# Editing a minibinder against a CheW-like domain

A tyrosine on a loop, flanked by a lysine and an arginine a few positions away, marks this binding site on a CheW-like domain-containing protein from Campylobacterales. Nearby strands supply a patch of valines and a leucine. The binder has 66 residues in three helices. Every structure here is a model, and every verdict on binding comes from a computed assessment of the interface, not from measurement.

Target sequence: MSDFIIFTINEAQYALDVSNIERIDQVPSLTPIPNSHAFLDGIMMYQGNTLKVLNFRKMTNAPGEEPVVSTQKLLIYRDNKGLFAIKVDSIKDITAFDPSSIKPYARSVTVGEYLLTRGVVEYKQSLVVVIDTVELPGDEAA

Starting binder: SSEREEKLKRQANAFLNQWRNQISPDDLEAVVDDIFDVLPKTPQFKKLKKKWKKKIDKMREKEEEQ

Computed backbone of the complex, before any changes:
Amino acid sequence: MSDFIIFTINEAQYALDVSNIERIDQVPSLTPIPNSHAFLDGIMMYQGNTLKVLNFRKMTNAPGEEPVVSTQKLLIYRDNKGLFAIKVDSIKDITAFDPSSIKPYARSVTVGEYLLTRGVVEYKQSLVVVIDTVELPGDEAA
Amino acid sequence: SSEREEKLKRQANAFLNQWRNQISPDDLEAVVDDIFDVLPKTPQFKKLKKKWKKKIDKMREKEEEQ
């Protein structure tokens, strides 16, 4: 059994392993980064450090306008290189389920170069895409 | 029931429509197969899966024409 955070973009549901999430925060005022990657909304201060904020809607090519910022959440995400924040529409649930209940993809699928998805599961009558890894886009051209 | 199946159909379409231009047709077909394996095995979902397979075939044909 592993714990997962289930979050939304529009009606789409995604899951991230809780072991990769340091905490969930409200979205603060962000400082834009000139000439940064299109999927980065800017930076924020977190515990004395700056964190880049990844816009998950943009990374997944979600249609429609972003919801009101007061309803959005940040996932403070830890990978093997450090911390960054992921902005999502809302947090739906935090729950445990058996990793073996996840239908793994026949092969790994990377969406938009930065989102590696692991598989799918039906949870509480919803289709949930389980994420393996989220990578922070680079700032350089090419 | 009907509400669950309509929600699942909308969610499947949302993922596939958002991703179709960000992954290869071969990867999209694999994702379609895997998504529909976890969805109900009803005629409505089998028909939807076939529609996606046809869309992927058309995507491959356009790539060959380019």
């Amino acid at each position: 059994m592993s714990d997962f955070i289930i979050f939304t973009i529009n009606e789409a549901q995604y899951a991230l392993d809780v072991s990769n999430i340091e905490r969930i925060d409200q979205v603060p005022s962000l400082t834009p980064i000139p000439n940064s990657h299109a999927f980065l909304d800017g930076i924020m201060m977190y515990q004395g450090n700056t964190l880049k904020v990844l816009n998950f809607r943009k990374m997944t090519n979600a249609p429609g306008e972003e919801p009101v910022v007061s309803t959005q959440k940040l996932l403070i995400y830890r990978d093997n290189k450090g911390l960054f924040a992921i902005k999502v529409d809302s947090i739906k649930d935090i729950t445990a389920f058996d990793p073996s209940s996840i239908k793994p993809y026949a092969r790994s699928v990377t969406v938009g170069e930065y989102l590696l998805t692991r598989g799918v599961v039906e949870y509480k009558q919803s289709l949930v895409v389980v994420i393996d890894t989220v990578e922070l886009p680079g700032d350089e051209a090419a | 029931s009907s509400e669950r199946e309509e929600k699942l159909k909308r969610q499947a379409n949302a993922f596939l429509n958002q991703w179709r231009n960000q992954i290869s047709p071969d990867d999209l077909e694999a994702v379609v197969d895997d998504i529909f394996d976890v969805l109900p095995k009803t005629p409505q979902f089998k028909k939807l899966k076939k529609k996606w397979k046809k869309k992927i075939d058309k995507m491959r044909e356009k790539e060959e024409e380019q």

At the start, binder helix 1 lies along the target's strands, with F15 and W19 against target V129. Helix 2 covers target Y105 and forms salt bridges with target K103 and R107. Each step edits the incumbent, meaning the best design so far.

## Step 1: E5D

Here E5D is examined, and predicted binding is essentially unaffected. Neither acid at this helix 1 position touches the target consistently, which probably explains the tolerance, although binder I35 gains contact with target L127. The starting design remains the incumbent.

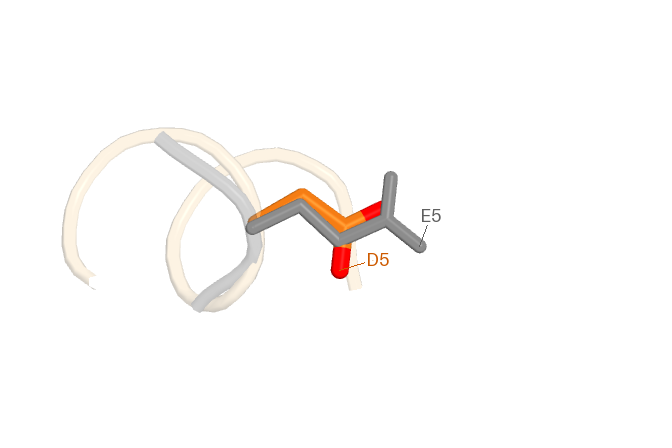
E5D has no target residue near enough to draw; close-ups show old side chains in gray, new ones in orange and target residues in blue. The close-ups each come from a single predicted structure, whose polar contacts are dashed; a bond that most other predictions lack is treated as absent in the text.

## Step 2: Q11L + F15T + Q22S

The Q11L + F15T + Q22S variant is predicted to perform far worse than the incumbent. It cannot be placed reliably on the target, so its contacts are unknown. Leucine cannot supply binder Q11's hydrogen bonds to the backbone of target E11 and L127, and the other edits shorten contacting side chains on helix 1. Any of these may contribute, and none is kept.

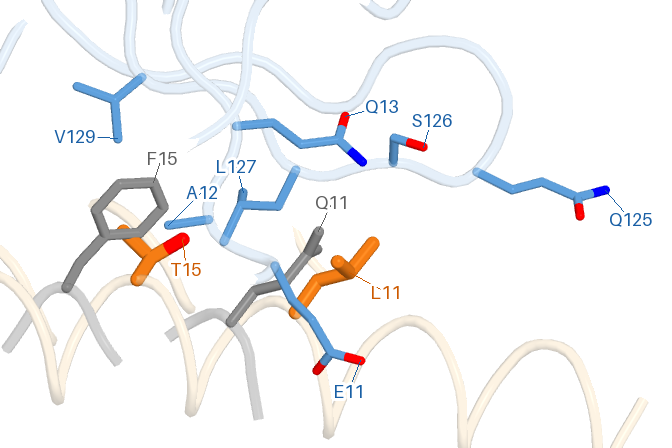
Q11L + F15T beside target E11, A12, S126, L127 and V129.

## Step 3: Q22L

With Q22L, the binder is predicted to bind more avidly. At the end of helix 1, glutamine touches only target V111 and G112. Leucine also reaches target T60 and N61, and its backbone hydrogen-bonds to that of G112. Binder Q18 gains a backbone hydrogen bond to target N61. A branched, nonpolar side chain seems to seat the helix end better between the threonine and valine. This variant becomes the incumbent.

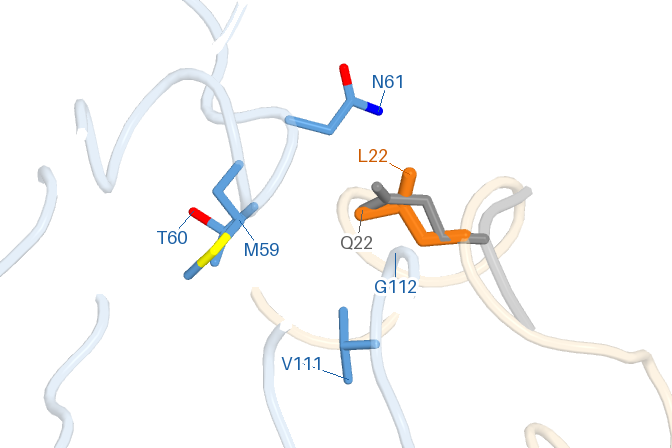
Q22L among target M59, T60, N61, V111 and G112.

## Step 4: L22H

Here L22H is examined, and modelled binding is greatly diminished. Histidine keeps the contacts with target V111 and G112, including the backbone bond, but loses T60 and N61. Binder Q18 also loses its bond to N61. The flat, polar ring presumably fits this spot less well than leucine, which stays.

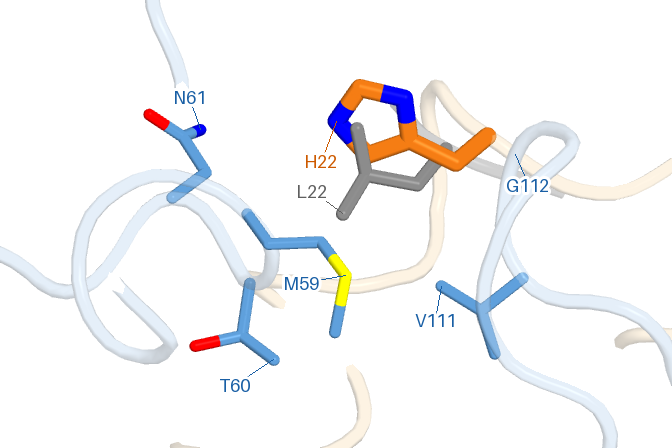
L22H among target M59, T60, N61, V111 and G112.

## Step 5: W19F + D57A

Against the target, W19F + D57A is expected to perform worse than the incumbent. On helix 1, binder W19 hydrogen-bonds to target Y14 and rests against Y14, V111, T117 and V129. Phenylalanine, smaller and lacking the ring NH, retains only V111. Binder position 57 on helix 3 makes no lasting contact, so W19F is the likelier cause, though it is not isolated. Both edits are dropped.

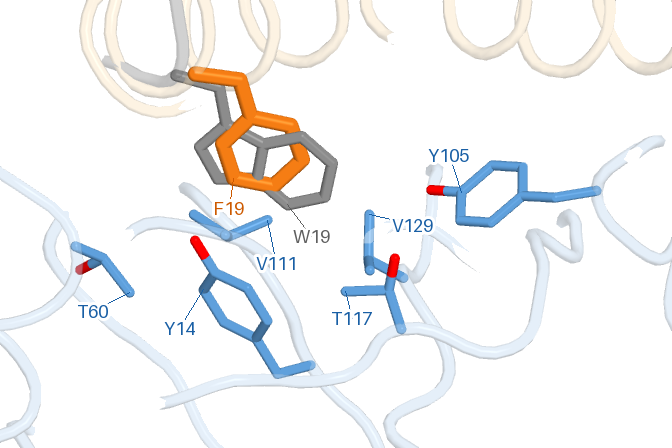
W19F with target Y14, V111, T117 and V129.

## Step 6: L22N + V31W + I35W

With L22N + V31W + I35W, the binder is predicted to bind far less avidly. Asparagine keeps only target V111, giving up T60, N61 and the bond to G112. On helix 2, W31 touches the same residues as valine, while W35 hydrogen-bonds to target Y105 and reaches V120 and V129. Binder W19 loses target V129, possibly through crowding. The effects cannot be separated, and the incumbent stands.

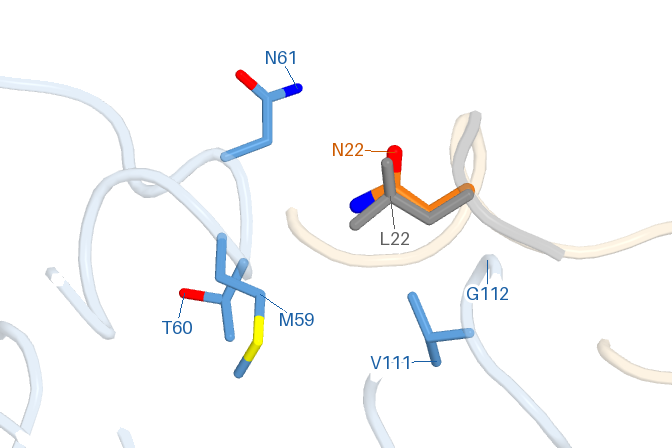
L22N with target T60, N61, V111 and G112.

## Step 7: R4V + F15V

Here R4V + F15V is examined, and predicted binding is enhanced. Both helix 1 side chains shrink. V4 keeps target Q125 but gives up the salt bridge to E122, and V15 keeps target V129 while leaving A12, Q13, Y14 and L127. Binder K7 gains a hydrogen bond to the backbone of target Q125, and binder Q11 gains one to target S126. The smaller residues may let the helix settle against this stretch, though neither can be credited alone. Both are carried forward.

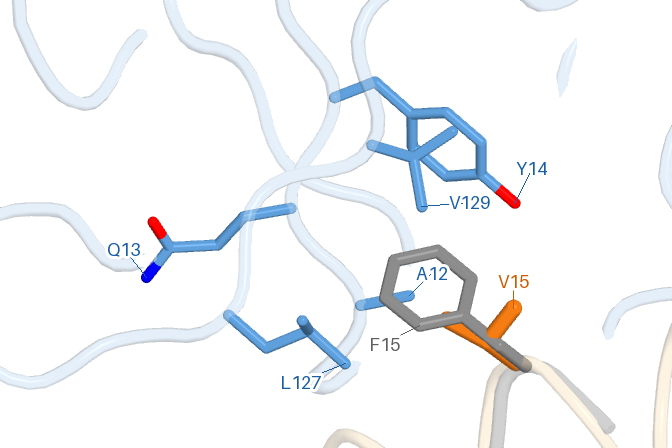
F15V beside target A12, Q13, Y14, L127 and V129.

## Step 8: L8Y + I23L + I35F

The L8Y + I23L + I35F variant is computed to perform worse than the incumbent. Y8 on helix 1 hydrogen-bonds to target E122, L23 in the loop keeps target V109 and V111, and F35 extends from target L127 to Y105, V120 and V129. These gains do not explain the decline, although binder K7 does lose its bond to target Q125. The edits are discarded.

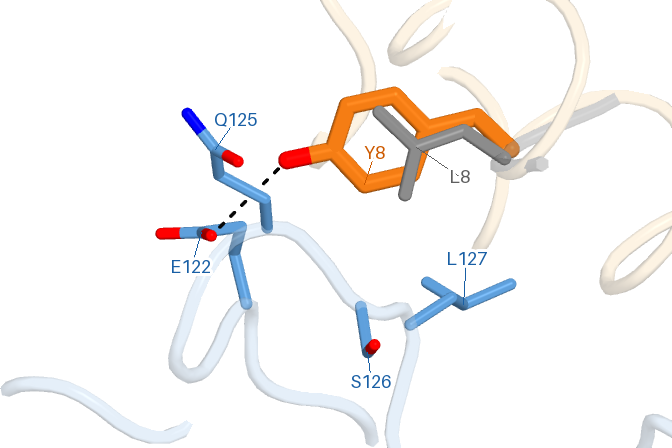
L8Y near target E122, Q125, S126 and L127.

## Step 9: E63A + E65A

With E63A + E65A, the binder is expected to bind much as before. These positions at the end of helix 3 have no persistent target partner, with or without their negative charges. The incumbent is unchanged.

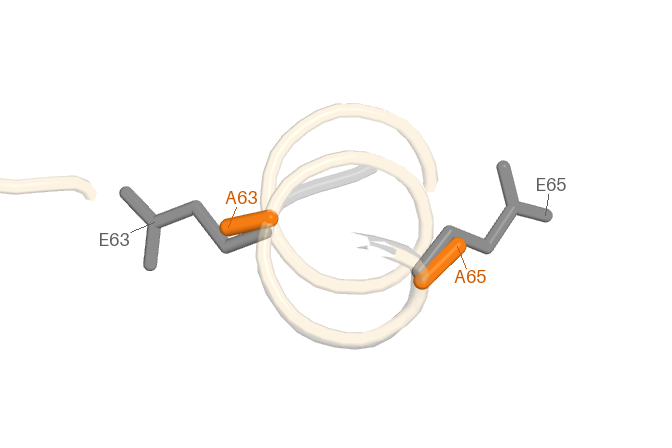
E63A + E65A, with no target residue close enough to show.

## Step 10: L8R + D27N

Here L8R + D27N is examined, and predicted binding is diminished. R8 leaves target S126, forms a salt bridge with E122 and bonds to the backbone of Q125, which binder K7 releases. On helix 2, neutral N27 turns the salt bridge with target R107 into a hydrogen bond. Either loss could outweigh the new charge pair. Neither edit is kept.

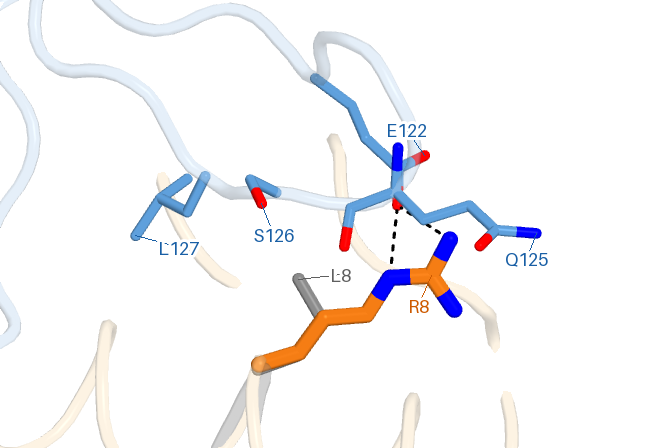
L8R near target E122, Q125, S126 and L127.

## Step 11: A12R + I35A

The A12R + I35A variant is predicted to fare far worse than the incumbent, and yields no trustworthy bound arrangement. Beforehand, binder A12 grazes target L127 and binder I35 leans on it. Placing a long, charged side chain by that leucine while removing nonpolar cover plausibly spoils the fit. The incumbent stands.

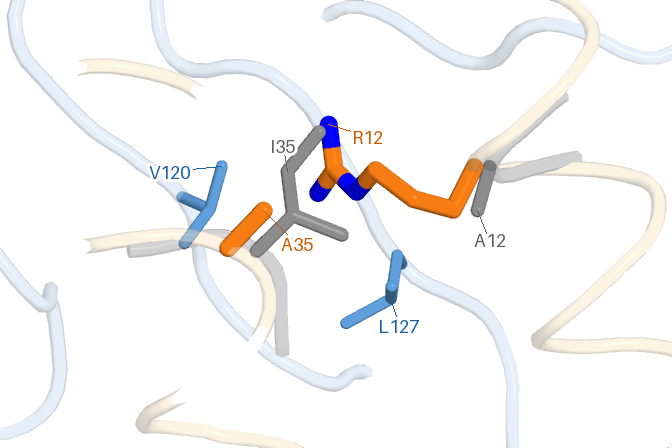
A12R + I35A beside target V120 and L127.

## Step 12: K62E

With K62E, modelled binding stays about the same. The charge reversal falls on helix 3, where neither side chain steadily engages the target. It is not carried forward.

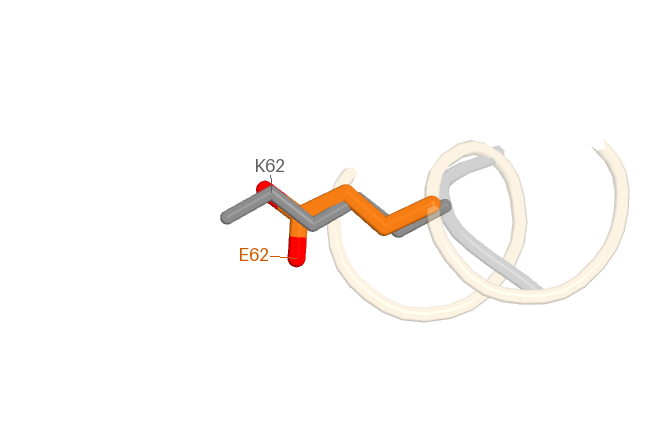
K62E, with no target residue within drawing range.

## Step 13: K9A + D57A

Here K9A + D57A is examined, and computed binding is largely unaffected. Neither binder position has a regular target contact before or after, so these charges appear dispensable to the interface. The incumbent remains.

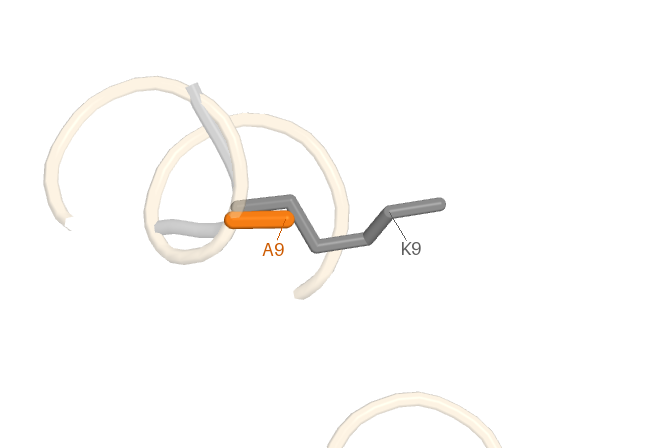
K9A, with no target residue near enough to appear.

## Step 14: K7N + Q11N + L22Y

Against the target, K7N + Q11N + L22Y is predicted to perform worse than the incumbent. N7 preserves lysine's hydrogen bonds, while N11 trades a bond to target S126 for one to the backbone of target E11. Y22 still touches target T60, N61 and V111 and bonds to the backbone of K58, but loses the backbone bond with G112. Its bulk may shift the helix end, since binder Q18 also loses packing against target N61 and P63. The cause is not isolated, and no edit is kept.

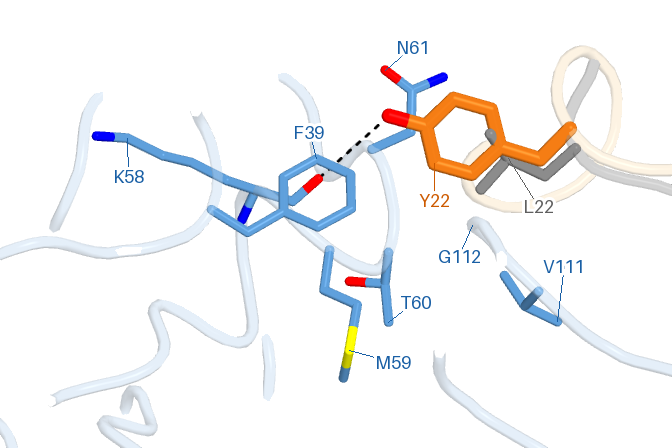
L22Y among target K58, T60, N61, V111 and G112.

## Step 15: V38D

With V38D, the binder is expected to bind less avidly. Valine on helix 2 sits against target K103 and V120, whereas aspartate only brushes them, and binder D37 loses its salt bridge to K103. A carboxylate probably suits neither the target's nonpolar V120 nor its nearby acidic E122. Valine stays.

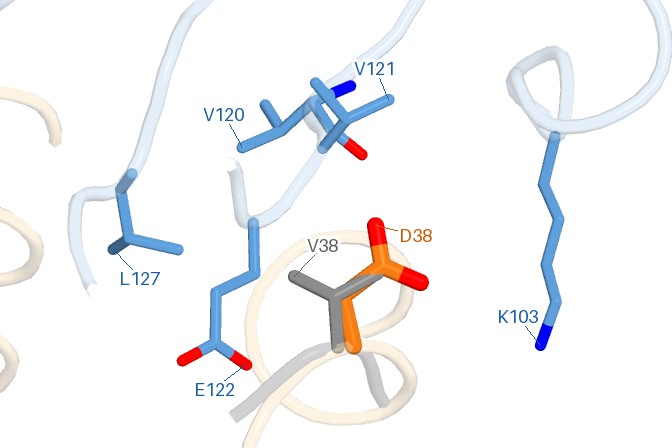
V38D beside target K103, V120, V121 and E122.

## Step 16: Q18Y + V31W

Here Q18Y + V31W is examined, and predicted binding hardly changes. Y18 keeps the backbone bond to target N61 and adds a hydrogen bond to target N10. W31 spreads beyond target Y105 and V109 to T117, V120 and V129. Binder R10, however, loses its salt bridge with target E11, which may offset the gains. The incumbent is retained.

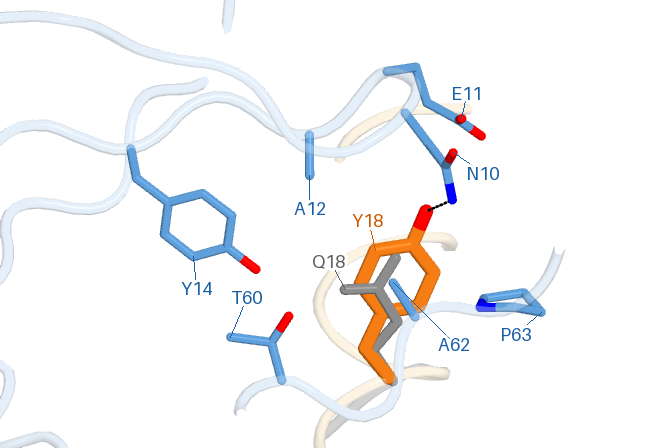
Q18Y near target N10, E11, A62 and P63.

## Step 17: D34A + F45L + K50R

The D34A + F45L + K50R variant is predicted to perform better than the incumbent. On helix 2, D34 touches target K103 and Y105, though by now without its original salt bridge. Alanine keeps only Y105, and binder I35 gains target V120. A methyl group may lie against the tyrosine more easily than a charge that needs water. Binder positions 45 and 50 on helix 3 show no stable target contact, but could act through the fold. All three edits are carried forward.

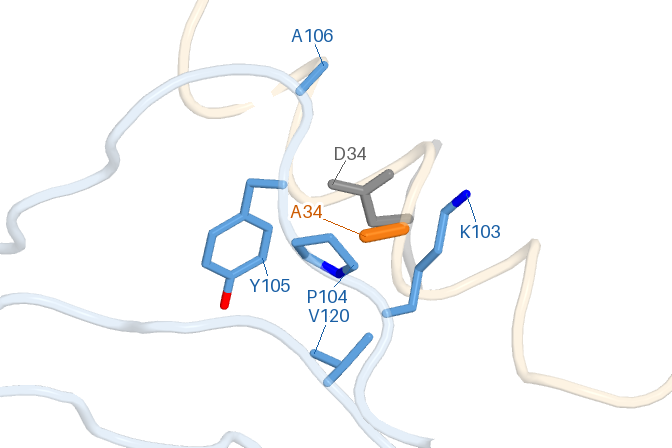
D34A with target K103, Y105, A106 and V120.

## Step 18: Q18S

With Q18S, the binder is predicted to bind about as well as before. Serine only skims target T60, N61 and A62, losing glutamine's packing along N61 to P63 and the backbone bond to N61. Binder A14 gains contact with target A12, but the contacts do not clearly explain the tolerance. Glutamine stays.

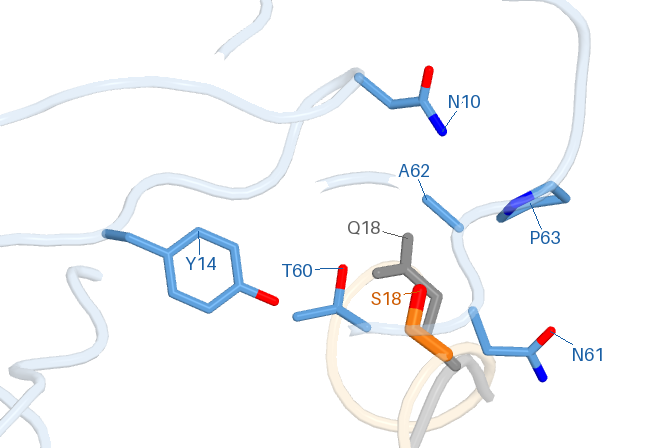
Q18S near target T60, N61, A62 and P63.

## The final design

The best design is the incumbent from step 17, carrying R4V + F15V + Q22L + D34A + F45L + K50R. Its predicted binding is far better than the starting design's, and its interface is modelled with confidence.

Final binder: SSEVEEKLKRQANAVLNQWRNLISPDDLEAVVDAIFDVLPKTPQLKKLKRKWKKKIDKMREKEEEQ

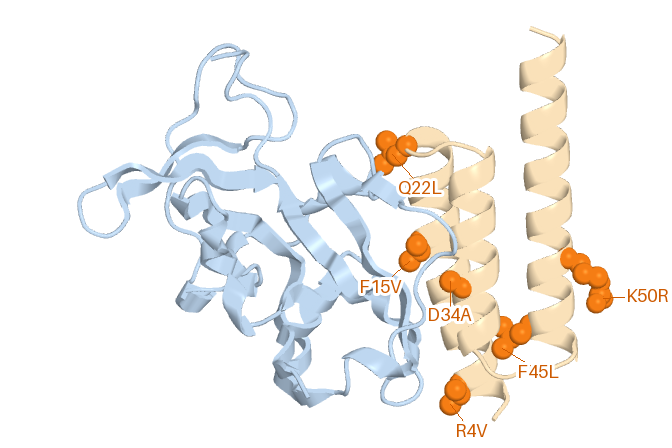
The final complex, with the target pale blue, the binder pale orange and side chains that differ from the start as orange spheres.

## What this target wants

The predictions favor a nonpolar core of well-fitted side chains. The clearest cases, each backed by a single edit, are binder L22 between target T60 and V111, and binder V38 against target V120. Combined edits suggest keeping tryptophan at binder position 19 for target Y14, and alanine at 12 and isoleucine at 35 beside target L127. Valines at binder positions 4 and 15 are favored as a pair, and alanine at 34, against target Y105, as part of a trio.

Around this core, the favored design keeps polar partners. Binder K7 and Q11 hydrogen-bond to target Q125 through L127, and binder R10, D27 and D37 pair with target E11, R107 and K103 respectively. Binder position 18 and the non-contacting charges tested are tolerant.

The predictions argue against polar or aromatic replacements at binder position 22 and an acid at 38. More tentatively, they disfavor larger residues at 8 and 12, neutralizing 27, and either shrinking or enlarging 35. Bulk added merely to touch more of the target is no reliable route to better predicted binding.